# Mutations at the interface of a minibinder for beta-alanyl-CoA:ammonia lyase

The starting design, an 83-residue minibinder, lay against Clostridium beta-alanyl-CoA:ammonia lyase with its first strand, the following loop and its second helix. All structures and binding outcomes here came from prediction, not measurement.

Target sequence: MRETAVLNKKISTEDFANDRGIINVTRQFDYWGDVETEIMILCFGDESLCLGYHNAEFYEDVYLGDYLEFKATLIKSGNTSRTIRLETYKIATPTWRINKGNVPKELMTYFEKPKLIAEATSILVVKKELQRGEQPDGIIRDPWREVKL

Starting design: KRYHFNLTIADIDDFGEDDELPEEDFPGVDTSKVEELKELFRKYKELAKSGNPDSDETYDLLYQIQALMHEIIKEYFESLDKQ

Structure prediction before any mutation:
């Protein structure tokens, strides 16, 4: 059973950065939707419907040229509900953003390890009649953060 | 932390008295949309609990919830981008 889906993306002009080169947070929701769709179709059957987000937290701005990883992980499964942990990691950023010297425009600075810059938990629904194959049940990974409030 | 967003119902398979939407302020979003979403969540919860959670009627509510959720997210974060 595949529990994780990942999308790596270099942020480009299609992501509509503002005049400071920062993309709107809605682009992260869009890419999270893509990885959620992948995990739901491949693992559980068919398209799913989103009931919302628990504690979506965004720690850093995302800039044009940033190289990101979007990750969806199944953490809990009920009869028709699926609870997904969503993460955004910044893998690399254009060097000219963090170094004011004479640096090539195409030069990228890779972090020693991917940097967690956003996270959330979402709840998706897939009808029983659309579920394919054996379905997981119960808690698969750590509970989502808001449960502890 | 730059931004926070929290708008959902708990797991539909585990309905409790504490699974109502948190009272969260969404400046820049039409308040009638947030109230409509809360009402849709309550209606969905009652239908799923008392009827067939896989029914066409229940699934139609899910489509409405998802559409309205997307509208609210877009309005909220676009309003923040203008600040």
């Amino acid at each position: 059973m595949r529990e994780t889906a990942v999308l790596n993306k270099k942020i480009s002009t299609e992501d509509f950065a503002n005049d400071r080169g920062i993309i709107n947070v809605t682009r992260q929701f869009d890419y999270w939707g893509d990885v959620e769709t992948e995990i739901m179709i491949l693992c559980f059957g068919d398209e799913s419907l989103c009931l919302g987000y628990h504690n979506a937290e965004f720690y850093e701005d995302v800039y044009l040229g940033d190289y990101l990883e979007f990750k969806a992980t199944l953490i809990k499964s009920g009869n028709t509900s699926r609870t997904i942990r969503l993460e955004t990691y910044k893998i690399a950023t254009p060097t000219w953003r963090i170094n004011k010297g004479n640096v090539p425009k195409e030069l990228m600075t890779y972090f020693e390890k991917p940097k967690l810059i956003a996270e959330a938990t979402s709840i998706l629904v897939v009808k029983k009649e659309l579920q394919r194959g054996e379905q997981p049940d119960g808690i698969i990974r750590d509970p989502w953060r808001e449960v502890k409030l | 932390k730059r931004y926070h967003f929290n708008l959902t119902i708990a797991d539909i398979d585990d309905f409790g008295e504490d699974d109502e939407l948190p009272e969260e302020d969404f400046p820049g979003v039409d308040t009638s949309k947030v109230e409509e979403l809360k009402e849709l969540f309550r209606k969905y919860k009652e239908l799923a609990k008392s009827g067939n959670p896989d029914s066409d009627e229940t699934y139609d509510l899910l489509y409405q919830i998802q559409a309205l959720m997307h509208e609210i997210i877009k309005e909220y974060f676009e309003s923040l981008d203008k600040q």

The binder's strand paired with a target strand, with Tyr3, Phe5 and Leu7 making backbone hydrogen bonds to target Phe58, Ala56 and Tyr53. In the binder's loop, Asp11 formed a salt bridge with target Lys76, and Asp13 hydrogen-bonded to target Asn79 and Ser81. The helix covered a largely hydrophobic stretch of the target, from Leu49 and Leu51 to Val25 and Phe29.

## 1. Y3E, D13F, Y44M, E78D

Before these mutations, binder Tyr3 rested on target Val25 and Phe58, and binder Asp13 held the target's Asn79 loop; the other sites made marginal contact. Predicted affinity fell sharply from the start. Binder Glu3 lost target Val25, and Phe13 traded hydrogen bonds for hydrophobic contact. Either loss could have contributed.

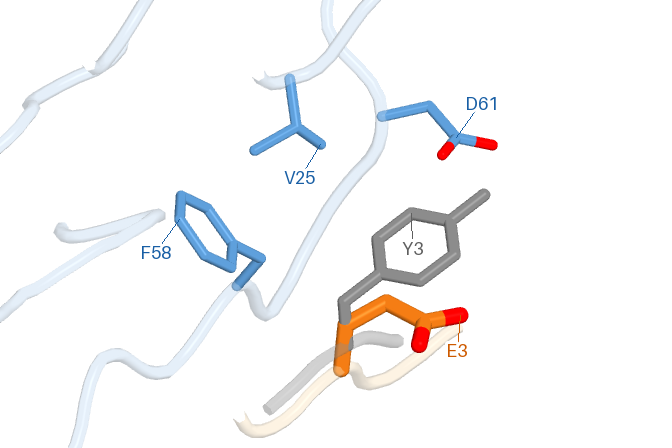
Y3E, with the old side chain gray, the new one orange, and target Val25, Phe58 and Asp61 blue. Dashes in these pictures mark polar contacts in a single prediction; the text goes by what most predictions agree on, which may be fewer bonds.

## 2. F5W, L7F, D13L, Y63F

Binder Phe5 and Leu7 contacted target Tyr53, while binder Asp13 and Tyr63 hydrogen-bonded to target Ser81 and Glu47, respectively. This variant came out behind in the prediction. Strand pairing survived, but Trp5 left target Tyr53 and those side-chain hydrogen bonds disappeared. No single mutation could be blamed.

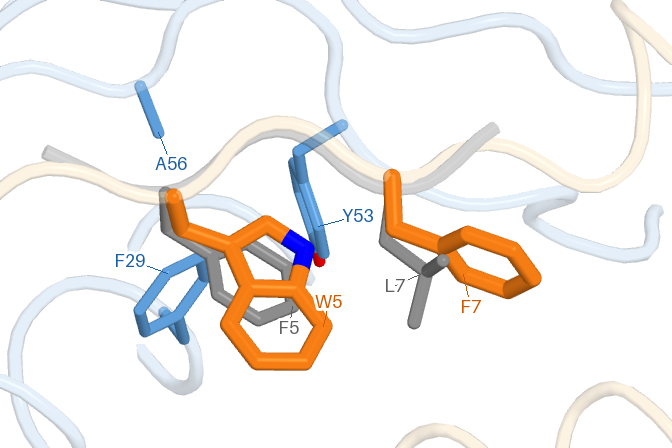
F5W and L7F beside target Phe29, Tyr53 and Ala56.

## 3. L7A

Binder Leu7 paired through its backbone with target Tyr53. Shortening it to alanine left predicted affinity about level, and the start remained the running best. Ala7 kept the pairing, suggesting that the leucine side chain contributed little.

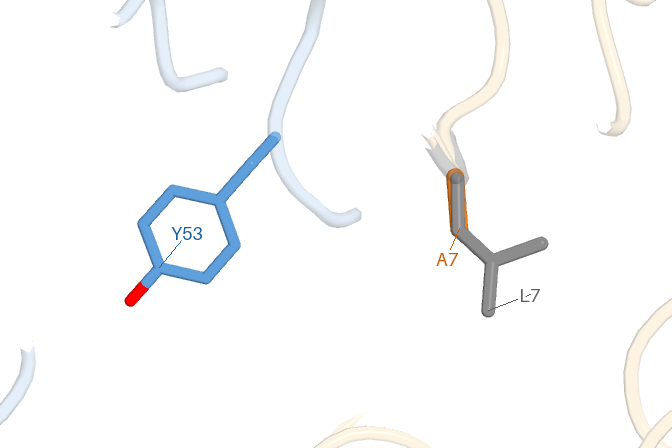
L7A beside target Tyr53.

## 4. F5Y

This mutation added a hydroxyl to binder Phe5, which leaned on target Tyr53 and paired with target Ala56. The prediction hardly moved, and the mutation was not retained. Tyr5 preserved both contacts, its hydroxyl apparently finding no partner.

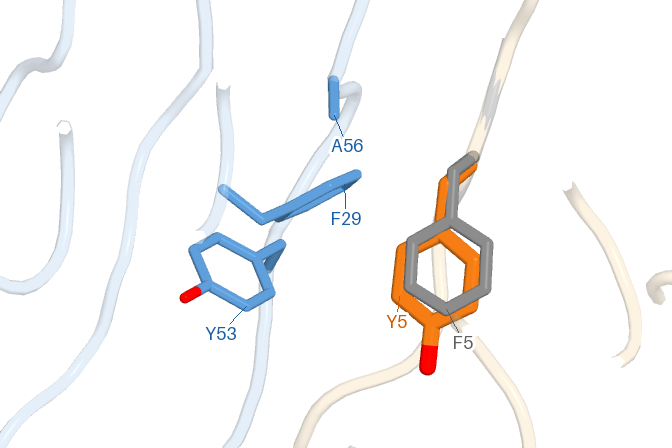
F5Y among target Phe29, Tyr53 and Ala56.

## 5. I73M

In the binder's helix, Ile73 touched target Phe29 and Tyr53. With methionine there, predicted affinity rose, making this the running best. Met73 kept only target Phe29, while binder Ile9 gained a backbone hydrogen bond to target Leu51. The flexible, unbranched side chain may have let the binder settle better, although some helix contacts were lost.

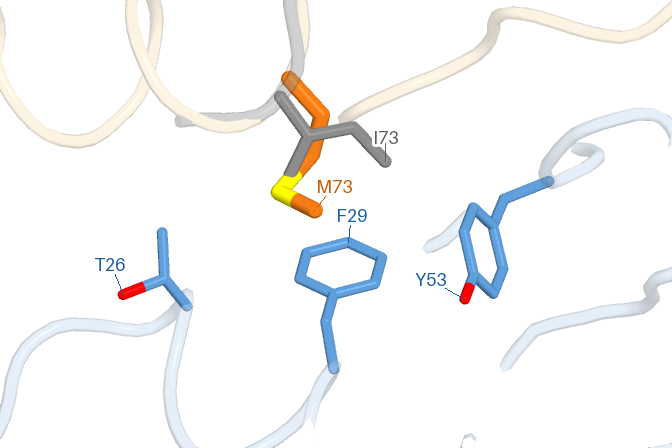
I73M near target Thr26, Phe29 and Tyr53.

## 6. H4S, F5L, H70F, F77L

Binder His4 hydrogen-bonded to target Glu57, binder Phe5 and Phe77 both met target Phe29, and binder His70 had no stable partner. The variant came out far behind in the prediction. Ser4 lost its hydrogen bond, and Leu77 lost a backbone bond to target Asn24. Both leucines still reached target Phe29, but perhaps fitted it less well than aromatic rings.

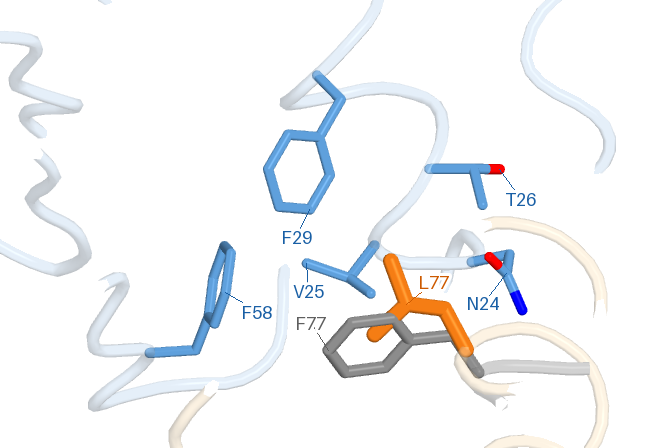
F77L near target Asn24, Val25 and Phe29.

## 7. Y63D

Tyr63, in the binder's helix, lay against target Leu49. Replacing it with aspartate sent predicted affinity steeply down. Asp63 still touched that leucine, so the likely cost was placing a small, charged group where a broad ring had covered hydrophobic surface.

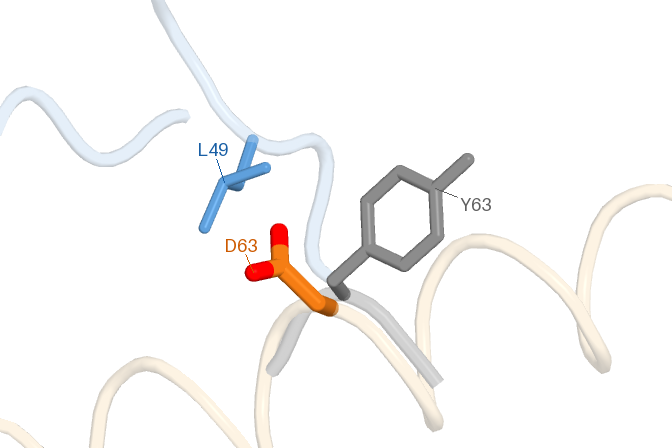
Y63D beside target Leu49.

## 8. I9L

Binder Ile9, just past the strand, held target Leu51 through packing and a backbone hydrogen bond. A large fall in predicted affinity followed the change to leucine. Leu9 lost the bond and only grazed its partner, suggesting that the altered branching fitted poorly in this version of the loop.

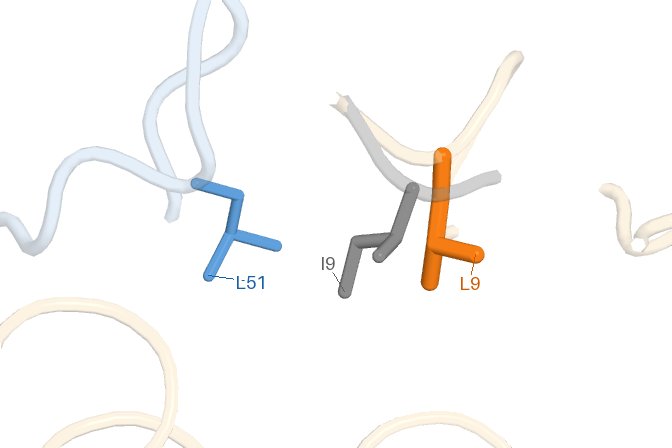
I9L beside target Leu51.

## 9. F5M, N6M, T8Y, D14G

Binder Phe5 touched target Phe29, binder Asn6 and Thr8 hydrogen-bonded to the target backbone, and binder Asp14 formed a salt bridge with target Lys76. Predicted affinity fell heavily. Met5 packed broadly, but those hydrogen bonds and the salt bridge vanished, probably outweighing any added packing.

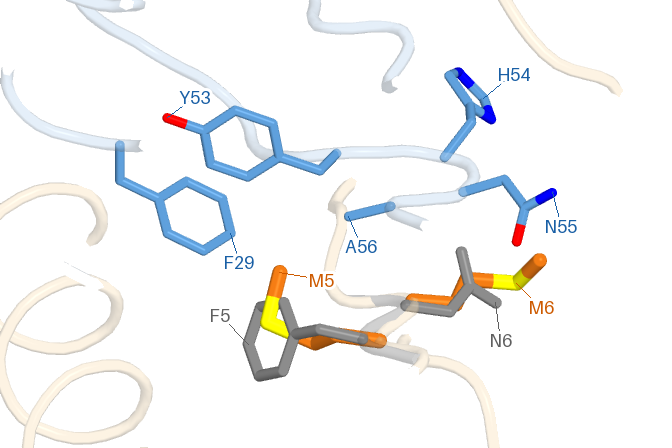
F5M and N6M near target Phe29, Tyr53, His54 and Asn55.

## 10. Y3D, N6D, D13G, L62I

Binder Tyr3, Asn6 and Asp13 engaged target Val25, Asn55 and the Asn79 loop, respectively; binder Leu62 made only glancing contact. The prediction placed this variant far behind. Ile62 packed more closely, but Asp3 lost target Val25, and Asp6 and Gly13 lost their predecessors' hydrogen bonds. These losses plausibly added up.

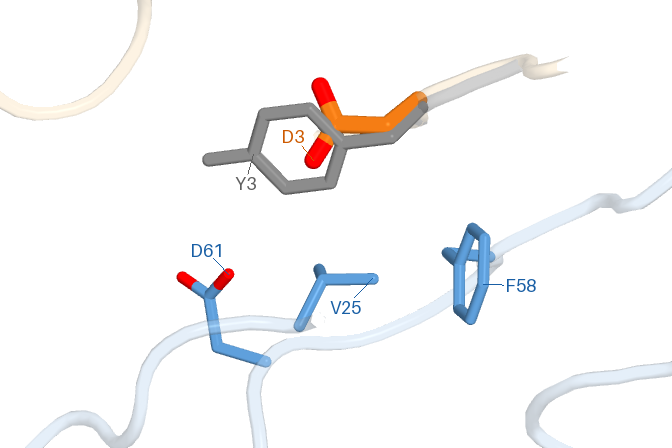
Y3D near target Val25, Phe58 and Asp61.

## 11. I12L, D13N, D54L, F77Y

Binder Ile12, Asp13, Asp54 and Phe77 contacted target Val125, the Asn79 loop, Lys128 and Phe29, respectively. Predicted affinity dropped sharply. The binder could not be placed reliably on the target, so no contacts were available to explain the result.

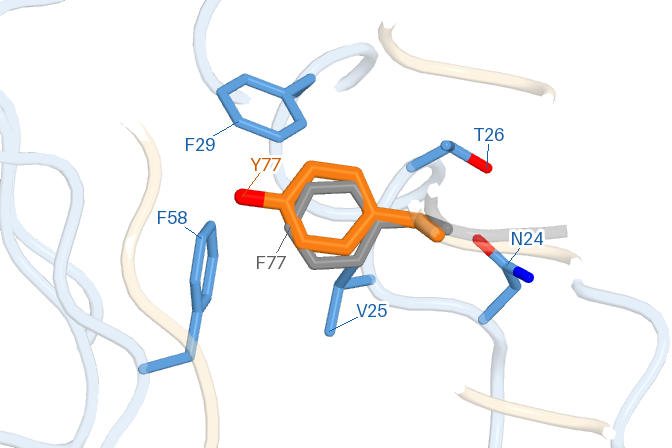
F77Y near target Asn24, Val25 and Phe29.

## 12. I9L, A10P, K74Y, D81E

Binder Ile9 held target Leu51, whereas binder Ala10, Lys74 and Asp81 only brushed the target. Together, these mutations came out ahead in the prediction and joined I73M in the running best. Tyr74 lay on target Thr26 and hydrogen-bonded to target Asp30, while the longer binder Glu81 reached target Asn24.

Leu9 now kept the packing and backbone bond it had lost when introduced alone. The neighbouring proline may have restrained the loop in a shape that suited leucine, though no variant isolated the source of the gain.

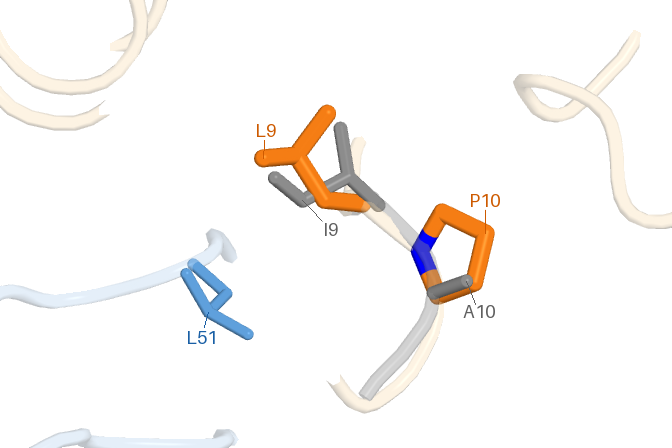
I9L and A10P beside target Leu51.

## 13. I12P

Ile12, in the binder's loop, rested on target Val125. Proline made no appreciable difference to predicted affinity and was not carried forward. It added contacts with target Leu51 and Ser81, possibly offset by reduced packing from binder Asp13.

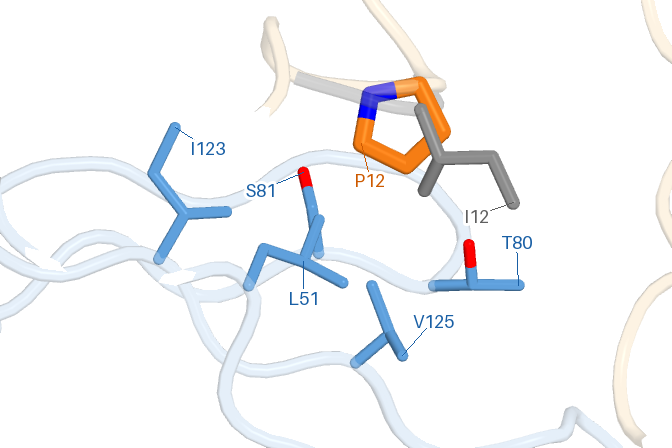
I12P near target Leu51, Ser81 and Val125.

## 14. L7Q, I12M, D13Q, E78I

Binder Leu7 and Ile12 met target Tyr53 and Val125, binder Asp13 hydrogen-bonded to target Asn79, Thr80 and Ser81, and binder Glu78 was peripheral. This variant finished far behind in the prediction. Gln13 lost the hydrogen-bond network, and binder Thr8 lost its bond to target Leu51. Every variant replacing Asp13 fared worse, suggesting that its short carboxylate suited this site, although it was never changed alone.

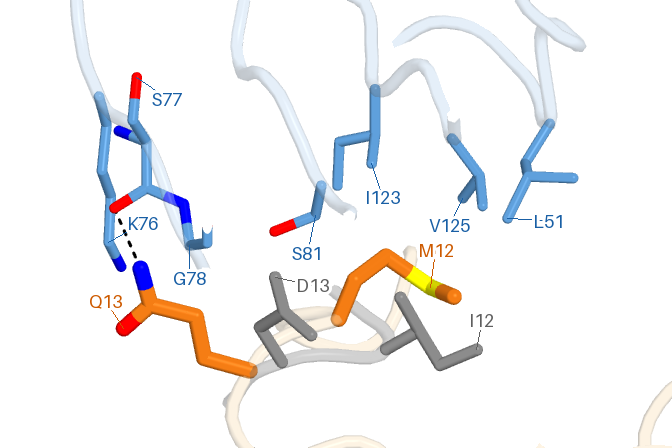
D13Q and I12M near target Leu51, Gly78, Ser81 and Val125.

## 15. R2H

Binder Arg2 only skimmed target Phe58 and Tyr59 in the running best. With histidine, predicted affinity held steady, and arginine stayed. His2 hydrogen-bonded to target Glu57 and lay against target Tyr59, but contacts at this end of the strand apparently added little.

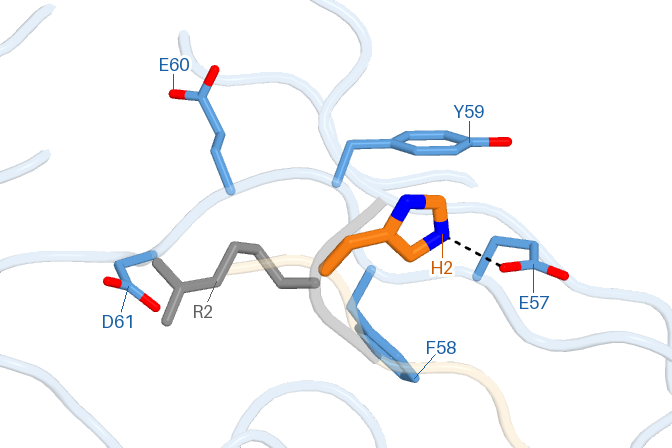
R2H near target Glu57, Phe58 and Tyr59.

## 16. Y59W

The binder's own Tyr59 sat against target Val125 and Lys127. Tryptophan came out about even in the prediction and was not adopted. Its larger ring also reached target Leu49 and Val126, so tyrosine perhaps already supplied most of the useful packing.

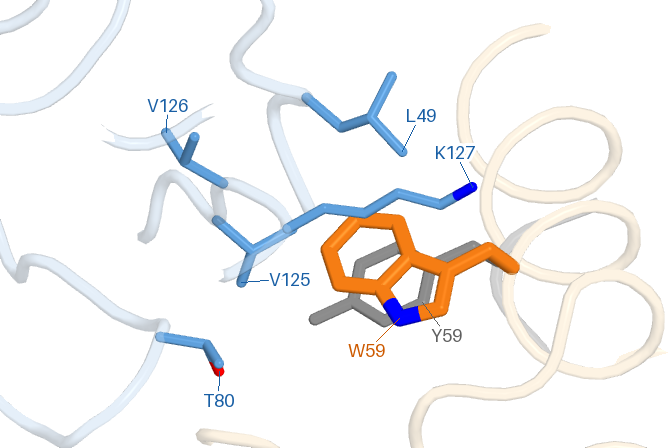
Y59W near target Leu49, Val125, Val126 and Lys127.

## 17. I12Q

This mutation put a polar side chain in place of binder Ile12, which touched target Val125. Predicted affinity was essentially unchanged, and the running best stood. Gln12 kept that contact and hydrogen-bonded to target Thr80. As with proline, the result suggested a tolerant position.

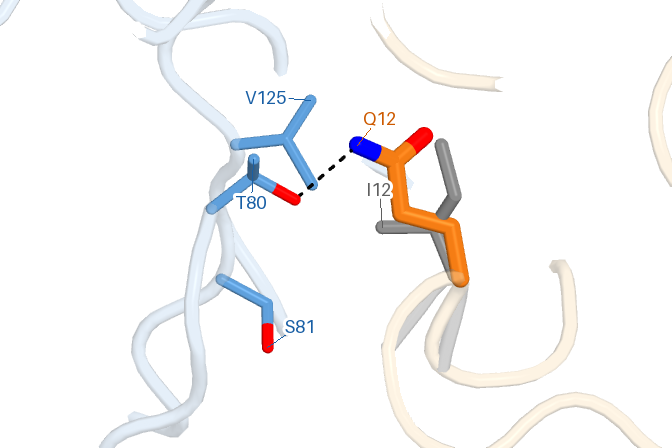
I12Q near target Thr80, Ser81 and Val125.

## The overall best design

Variant 12 was the best overall, carrying I9L, A10P, I73M, K74Y and D81E. Its predicted affinity was far above that of the start, and its interface was modelled with confidence.

Final design: KRYHFNLTLPDIDDFGEDDELPEEDFPGVDTSKVEELKELFRKYKELAKSGNPDSDETYDLLYQIQALMHEIMYEYFESLEKQ

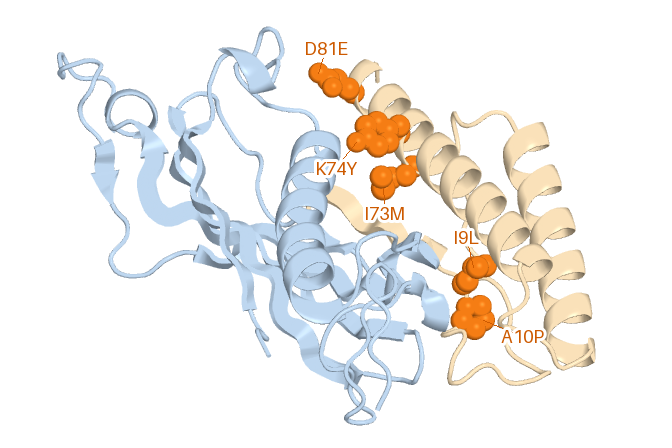
The final complex, with the target pale blue, the binder pale orange and side chains differing from the start as orange spheres.

## What the target wants from a binder

The predictions favored a binder strand paired along target Tyr53 to Phe58, with aromatic residues at binder positions 3 and 5 and hydrogen-bonding side chains at 4, 6 and 8. In the loop, they favored acidic residues facing target Lys76 and binder Asp13 against target Asn79 to Ser81. These preferences were inferred largely from contacts and combined mutations.

Along the binder's helix, they favored Tyr63 over target Leu49, and Met73 and Phe77 around target Phe29. Binder Tyr74 and Glu81 added hydrogen bonds as part of a favorable combination. Binder positions 2, 7, 12 and 59 tolerated the single mutations tried, but extra contacts there brought no predicted gain.

The predictions argued against aspartate at binder position 63, against Leu9 without its accompanying mutations and, less directly, against acidic residues at position 3 or trading the strand's and loop's hydrogen bonds for hydrophobic bulk.